Student: Which surface of the target, an SMI1/KNR4 family protein from Flavobacteriaceae, does this nanobody cover?

Target: MPFPLEEKYITETESELNVKFPSEFKNRMIKSNGGELLISGKFEFELYPFFDKSDRKRISRTCNHIGLETKNAREWNGFPENGIAIGADGFGNQLILTHNGNGNLTDELYFTESRDTTSGKNS

Starting nanobody: DVQLVESGGGLVQPGGSLRLSCAASGFTSSLKKMGWFRQAPGKEREFIGAILIRTGSTYYEVSEKGRFTISRDNSKNTLYLQMNSLRPEDTAVYYCAATRSLLYLYYYDYWGQGTLVTVSS

Co-folded model of the target and the binder:
Amino acid sequence: MPFPLEEKYITETESELNVKFPSEFKNRMIKSNGGELLISGKFEFELYPFFDKSDRKRISRTCNHIGLETKNAREWNGFPENGIAIGADGFGNQLILTHNGNGNLTDELYFTESRDTTSGKNS
Amino acid sequence: DVQLVESGGGLVQPGGSLRLSCAASGFTSSLKKMGWFRQAPGKEREFIGAILIRTGSTYYEVSEKGRFTISRDNSKNTLYLQMNSLRPEDTAVYYCAATRSLLYLYYYDYWGQGTLVTVSS
């Protein structure tokens, strides 16, 4: 069950990734850091949380955060150059936000497969 | 507190079919994904496939070549594995698993005790 999030932890992730998240996405995550997203009534994703350092319980529950998962996804072939991984569907697909090289992420959502069972990584 | 109990295992001839069931009980409202695994003697546990509880979407490991079908009865909290065209190499203990998270492909919070399927010539 996701917790509310202080905005300063979003700002930390933005600084680490050199991006700005869309206002609607930030407002949602401030109210509930993570949770489910149903796209087009059909595609269910769970959002990665922002890393929340406010206490030990939050650190433990957010260790699979957007920053870490984006770093890991960038090691895979086919992950968009300007992509930020924001969620997963439990089947190996990721939900992604992108920018046009300027660091300003848009609301446009992309799906990509970040892994396969035989290779594991970009090779 | 979720309990998973598999049933329907047994002895079947090559080329035969078998349907496994997995009854889920306890605090099942938090579950998001259920899946089937198997473990043959002397081998590592192998992922078969999974179903999303909310949408009913399914995913299968490519090596199965369409012989296995996963389904769920929403009204009974029961997961099924329909196995067709069985071969001796399908002999294994079959496990039901369930999880509250979609963040991982292979991690599951809850596991059943397993049910033995023997495919014998």

Tutor: It covers strands bearing the target's acidic Glu36, Glu44 and Glu46, and a loop containing Asp89, Gly90 and Phe91. Numbering is sequential along each chain, without an antibody scheme. All structures and binding effects here are computed, and would need experiments to confirm them.

Student: Each round starts from the best design so far, the parent. Is p.Leu52Lys predicted to be enhancing, neutral or detrimental for affinity?

Tutor: Strongly enhancing, and it becomes the parent. In CDR2, Leu52 rests against target Phe91. Lysine keeps that contact, lies along target Glu44, and hydrogen-bonds to the backbones of target Glu44 and Asp89. Those bonds probably outweigh two losses: binder Lys32's salt bridge to target Glu46, and binder Leu102's contact with target Asp89.

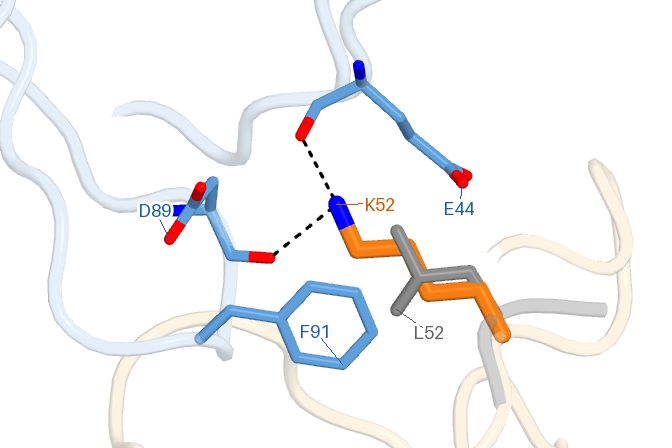
The p.Leu52Lys replacement, with the old side chain gray, the new one orange, and target Glu44, Asp89 and Phe91 blue. Here and below, any dashes link polar atoms that lie close in one sampled model; only those that persist from model to model count as bonds in the text.

Student: With p.Thr99Ala, is modelled binding increased, decreased or unchanged?

Tutor: Decreased, so Thr99 stays. Neither residue at this CDR3 position steadily touches the target. Binder Ser101 gains a hydrogen bond to target Glu46, while binder Lys33 loses contact with target Phe91. Threonine may support the loop's shape, but the contacts don't settle the cause.

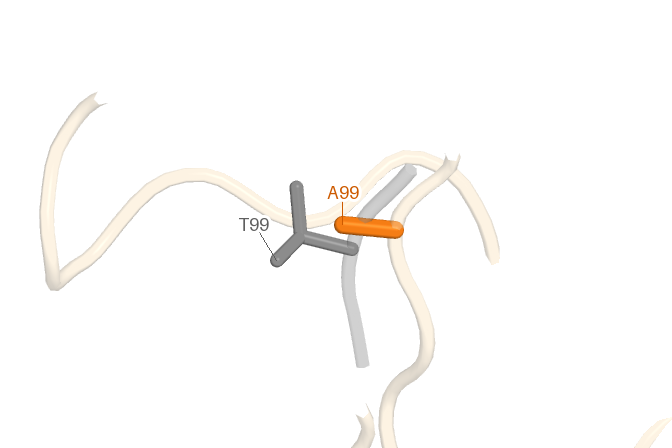
The p.Thr99Ala replacement, with no target residue near enough to draw.

Student: Would p.Thr58Tyr help or hurt the predicted interaction?

Tutor: Neither, really, and the parent stands. Both side chains at this CDR2 position only graze target Phe91, so the ring apparently adds little.

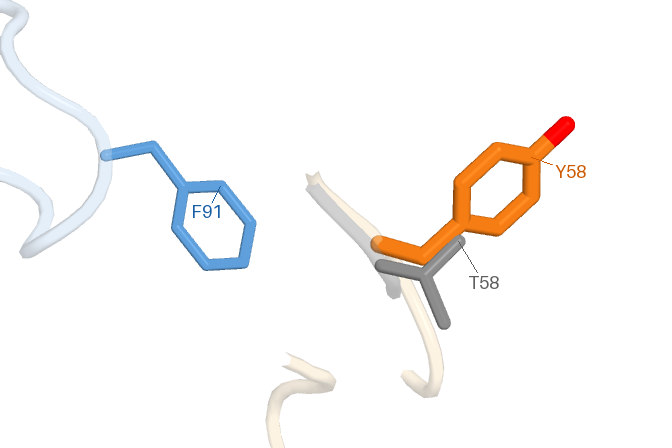
The p.Thr58Tyr replacement with target Phe91.

Student: Sort p.Ala50Phe+p.Thr55Tyr by prediction: stronger binder, weaker binder or no change.

Tutor: Much weaker, and the pair is dropped. In the parent's CDR2, Ala50 skims target Phe91, and Thr55 skims target Lys42 and Glu44. The variant cannot be placed reliably on the target. Crowding by the rings is plausible, but neither can be singled out.

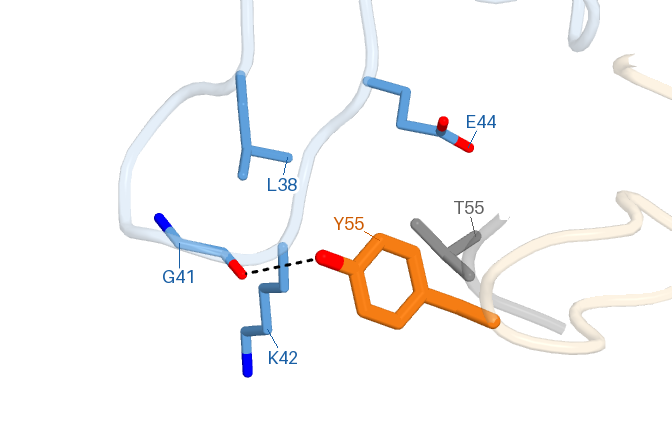
The p.Thr55Tyr replacement with target Leu38, Gly41, Lys42 and Glu44.

Student: Does p.Tyr104Arg+p.Leu105Ile improve computed binding?

Tutor: Yes, and both CDR3 replacements carry forward. Tyr104 only brushes target Asn64 and Gly90, whereas arginine settles against target Asn64 and Ser123. Isoleucine keeps leucine's contact with target Phe91 and adds Gly92. Binder Lys52 and Leu102 also gain packing against target Asp89. The fit seems closer, though the credit belongs to the pair.

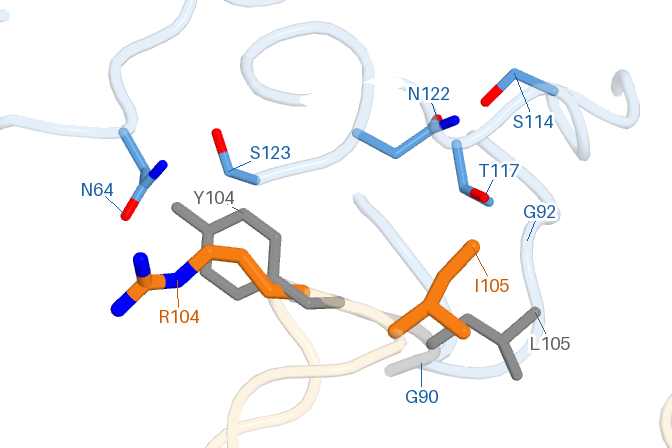
The p.Tyr104Arg+p.Leu105Ile replacements with target residues including Asn64, Gly90, Gly92 and Ser123.

Student: Would p.Arg100Met be expected to bind less well than the parent?

Tutor: No, about as well, and it isn't kept. Either side chain at this CDR3 position hardly reaches target Glu46. That glutamate gains a salt bridge from binder Lys32 and packing from binder Leu102, but binder Arg104 leaves target Asn64, perhaps an even trade.

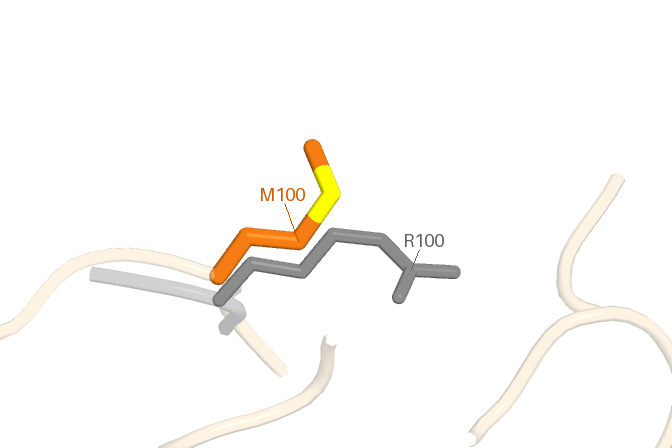
The p.Arg100Met replacement, with no target residue within drawing distance.

Student: Classify the predicted effect of p.Lys32Tyr+p.Leu103His on affinity: enhancing, neutral or detrimental?

Tutor: Severely detrimental, so the parent remains. Its Lys32, in CDR1, forms a salt bridge with target Glu36, and its Leu103, in CDR3, lies against target Glu46 and Tyr48. The variant has no trustworthy bound arrangement. Losing the charge, the nonpolar packing or both could be responsible.

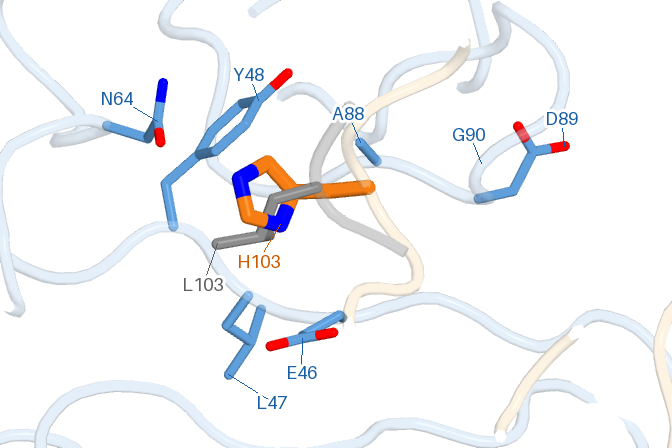
The p.Leu103His replacement, overlaid on the parent's pose, with target residues including Glu46 and Tyr48.

Student: Does p.Ala50Ser leave modelled binding increased, decreased or unchanged?

Tutor: Essentially unchanged, so Ala50 stays. Both small residues sit at the fringe of target Phe91, and the hydroxyl seems tolerated. Binder Ser57 gains contact with that ring, while binder Arg104 loses target Asn64.

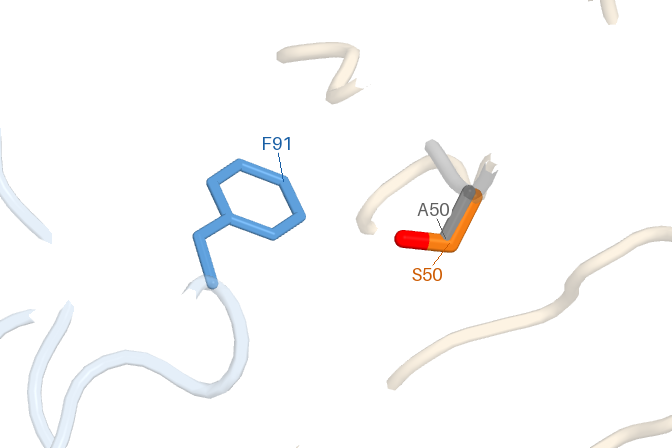
The p.Ala50Ser replacement with target Phe91.

Student: Should we expect p.Ile105Gln to help or hurt the interaction?

Tutor: Help, and it joins the parent. Glutamine retains isoleucine's contacts with target Phe91 and Gly92, adds target Gly90, and hydrogen-bonds to Phe91's backbone. Glycines leave a loop's backbone accessible, which may be why an amide suits this spot better than a hydrocarbon.

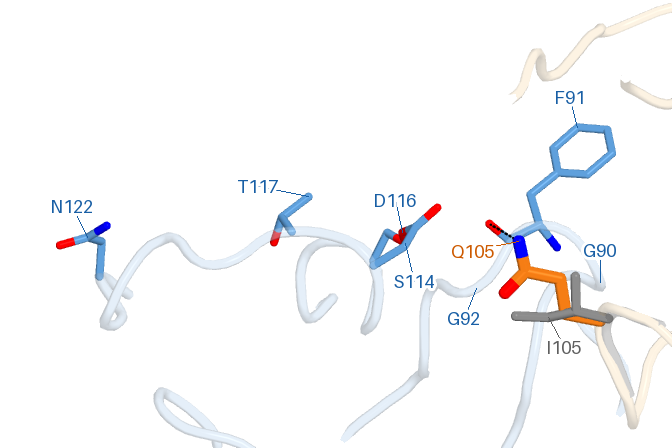
The p.Ile105Gln replacement with target residues including Gly90, Phe91 and Gly92.

Student: Where do the predictions put p.Lys52Glu: stronger binder, weaker binder or no change?

Tutor: Far weaker, and Lys52 stays. No dependable complex emerges with glutamate. Lysine donates hydrogen bonds to the backbones of target Glu44 and Asp89; a carboxylate cannot, and would probably be repelled by those acidic residues.

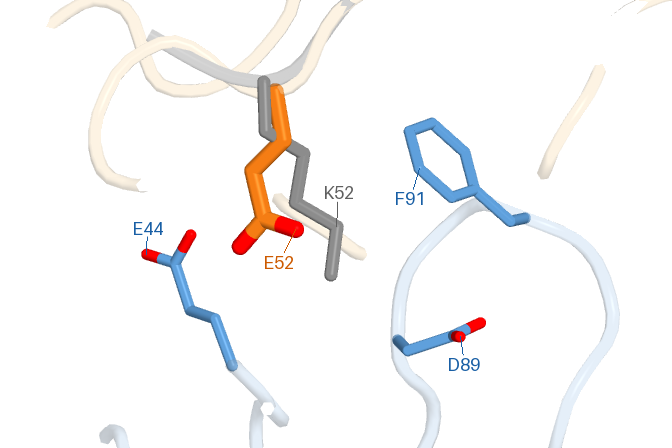
The p.Lys52Glu replacement, overlaid on the parent's pose, with target Glu44, Asp89 and Phe91.

Student: Does p.Leu102Gln improve predicted binding?

Tutor: No, it makes it worse and is set aside. In CDR3, Leu102 nestles against target Glu44, Glu46, Asp89 and Gly90. Glutamine keeps the hydrogen bonds from its backbone to target Glu46 and Gly90 and adds one to Glu44, but loses the packing. Even acidic residues offer carbon surfaces, and covering them seems worth more here than another bond.

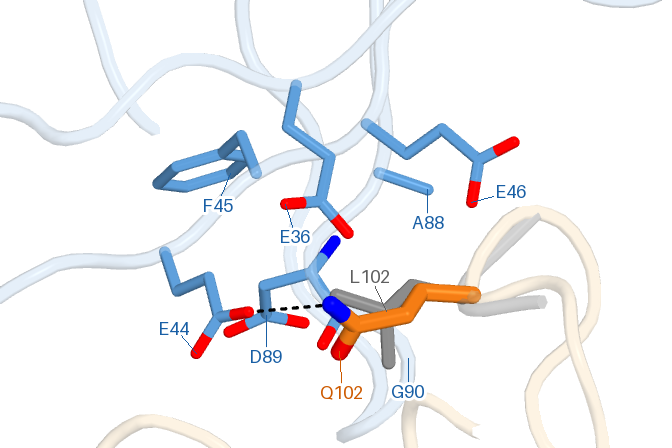
The p.Leu102Gln replacement with target residues including Glu44, Glu46, Asp89 and Gly90.

Student: Would p.Lys33Ser bind less well than the parent, as modelled?

Tutor: Yes, much less well, so Lys33 remains. This CDR1 lysine hydrogen-bonds to target Gly90's backbone and leans on target Phe91. Serine scarcely meets the ring, and the nanobody shifts position. It is probably too short to anchor that loop.

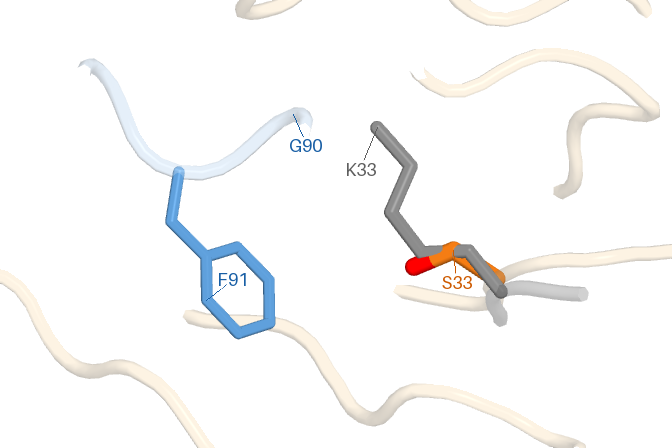
The p.Lys33Ser replacement with target Gly90 and Phe91.

Student: Is p.Lys52Phe+p.Tyr59Arg enhancing, neutral or detrimental for computed affinity?

Tutor: Highly detrimental, and neither is kept. Phe52 touches target Glu44 and Phe91 but lacks lysine's bonds to the backbone. In CDR2, Arg59 keeps tyrosine's contact with target Phe91 but loses its hydrogen bond to target Asp116. The nanobody moves: its Leu102 meets target Phe45, and its Gln105 trades packing on target Phe91 for bonds to the Gly90 and Gly92 backbones. Losing Lys52 is a plausible cause, though this round doesn't isolate it.

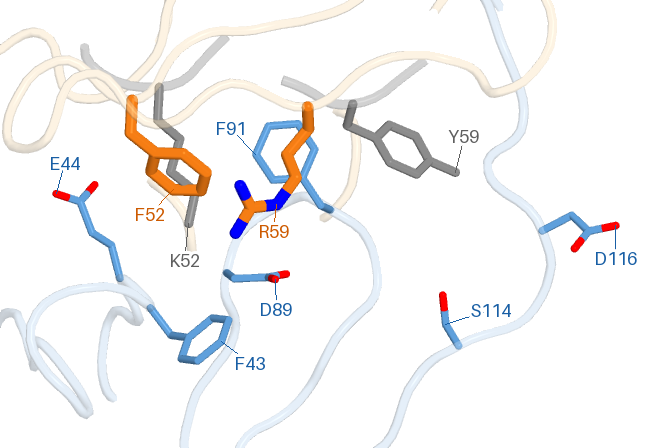
The p.Lys52Phe+p.Tyr59Arg replacements with target residues including Glu44, Asp89, Phe91 and Asp116.

Student: Classify predicted binding with p.Tyr59Trp+p.Arg100Leu as increased, decreased or unchanged.

Tutor: About unchanged, so the parent holds. Trp59 still meets target Phe91, without tyrosine's bond to target Asp116. Leu100 gives up arginine's marginal contact with target Glu46, which gains a hydrogen bond from binder Ser101. The losses appear minor or compensated.

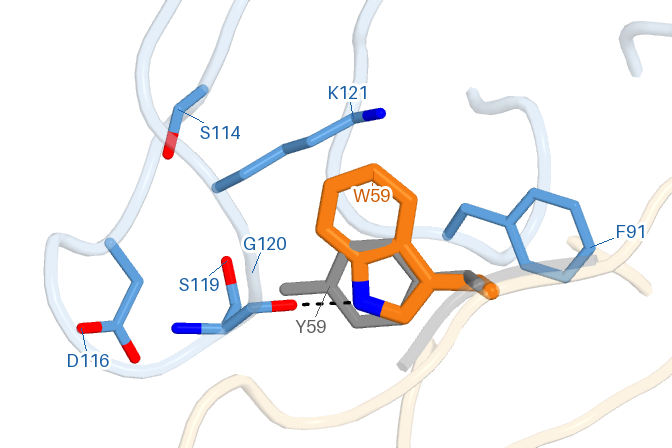
The p.Tyr59Trp replacement with target residues including Phe91, Ser114 and Asp116.

Student: Would p.Lys52Leu help or hurt the modelled interaction?

Tutor: Hurt, so lysine is retained. Restoring leucine leaves only the contact with target Phe91, removing the bonds to target Glu44 and Asp89. Binder Lys33 also slips off that ring. Binder Arg54 gains a salt bridge to target Glu44, apparently too little compensation.

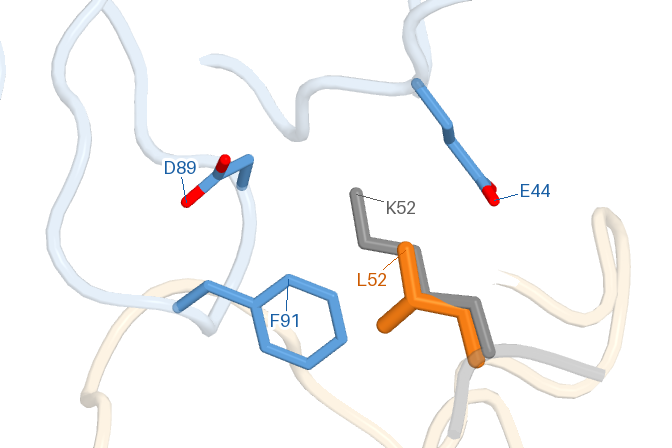
The p.Lys52Leu replacement with target Glu44, Asp89 and Phe91.

Student: Sort p.Tyr59Lys by expected effect: stronger binder, weaker binder or no change.

Tutor: No real change, and Tyr59 stays. Lysine also lies against target Phe91, presumably through its carbon chain. Tyrosine's hydrogen bond to target Asp116 disappears and again looks dispensable.

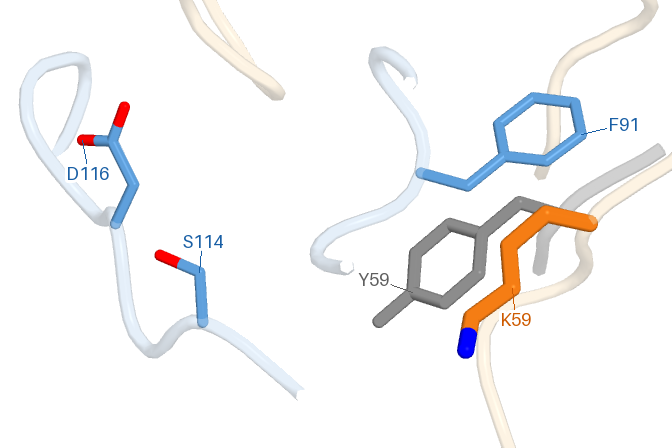
The p.Tyr59Lys replacement with target Phe91, Ser114 and Asp116.

Student: Does p.Lys32Arg improve computed binding?

Tutor: No, it's roughly neutral and isn't adopted. Lysine packs and pairs with target Glu36; arginine loses that packing but forms salt bridges with target Glu36, Glu44 and Glu46. Binder Ser101 also bonds to target Glu46. The cost of stripping water from these charges may cancel the gain.

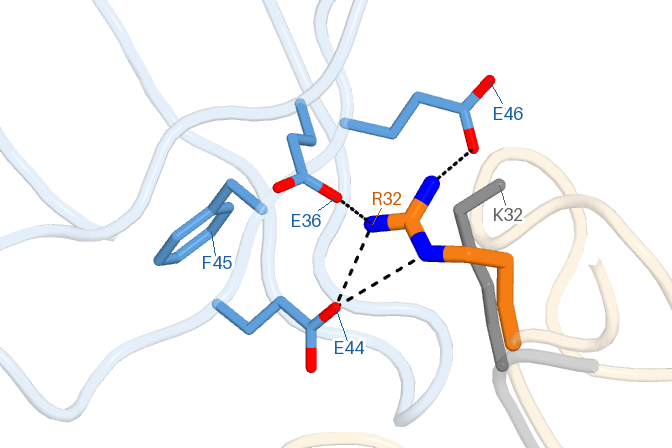
The p.Lys32Arg replacement with target Glu36, Glu44, Phe45 and Glu46.

Student: Which design comes out best overall?

Tutor: The one carrying p.Leu52Lys+p.Tyr104Arg+p.Leu105Gln. It is predicted to bind far better than the starting nanobody, with a confidently modelled interface.

Final nanobody: DVQLVESGGGLVQPGGSLRLSCAASGFTSSLKKMGWFRQAPGKEREFIGAIKIRTGSTYYEVSEKGRFTISRDNSKNTLYLQMNSLRPEDTAVYYCAATRSLLRQYYYDYWGQGTLVTVSS

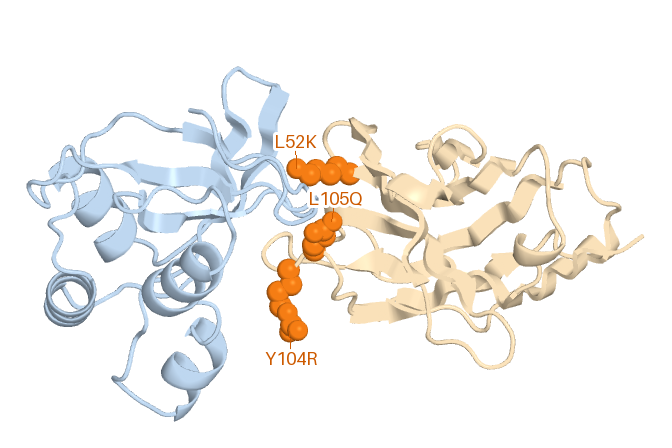
The whole final complex, with the target pale blue, the binder pale orange, and side chains that differ from the start as orange spheres.

Student: What does this target want from a binder?

Tutor: The predictions favor long hydrogen-bond donors that reach the target's backbone while lying against its Phe91. Binder Lys52 bonds to target Glu44 and Asp89, binder Lys33 to target Gly90, and binder Gln105 to Phe91 itself. They also favor nonpolar packing from binder Leu102, and keeping binder Thr99 despite its lack of steady contact.

Around that core, the binder has a positive residue at 32 facing target Glu36, Arg54 against target Leu38 and Glu44, Leu103 against target Glu46 and Tyr48, and Arg104 against target Asn64, though their separate contributions are unresolved. Binder positions 58, 59 and 100 tolerate some variety, and 50 accepts alanine or serine.

The predictions disfavor an acidic or purely nonpolar residue at binder position 52, a short one at 33, and glutamine at 102. They also argue against aromatic rings at 50 and 55 together, or tyrosine at 32 combined with histidine at 103. Even on this acidic surface, extra salt bridges alone need not improve predicted binding.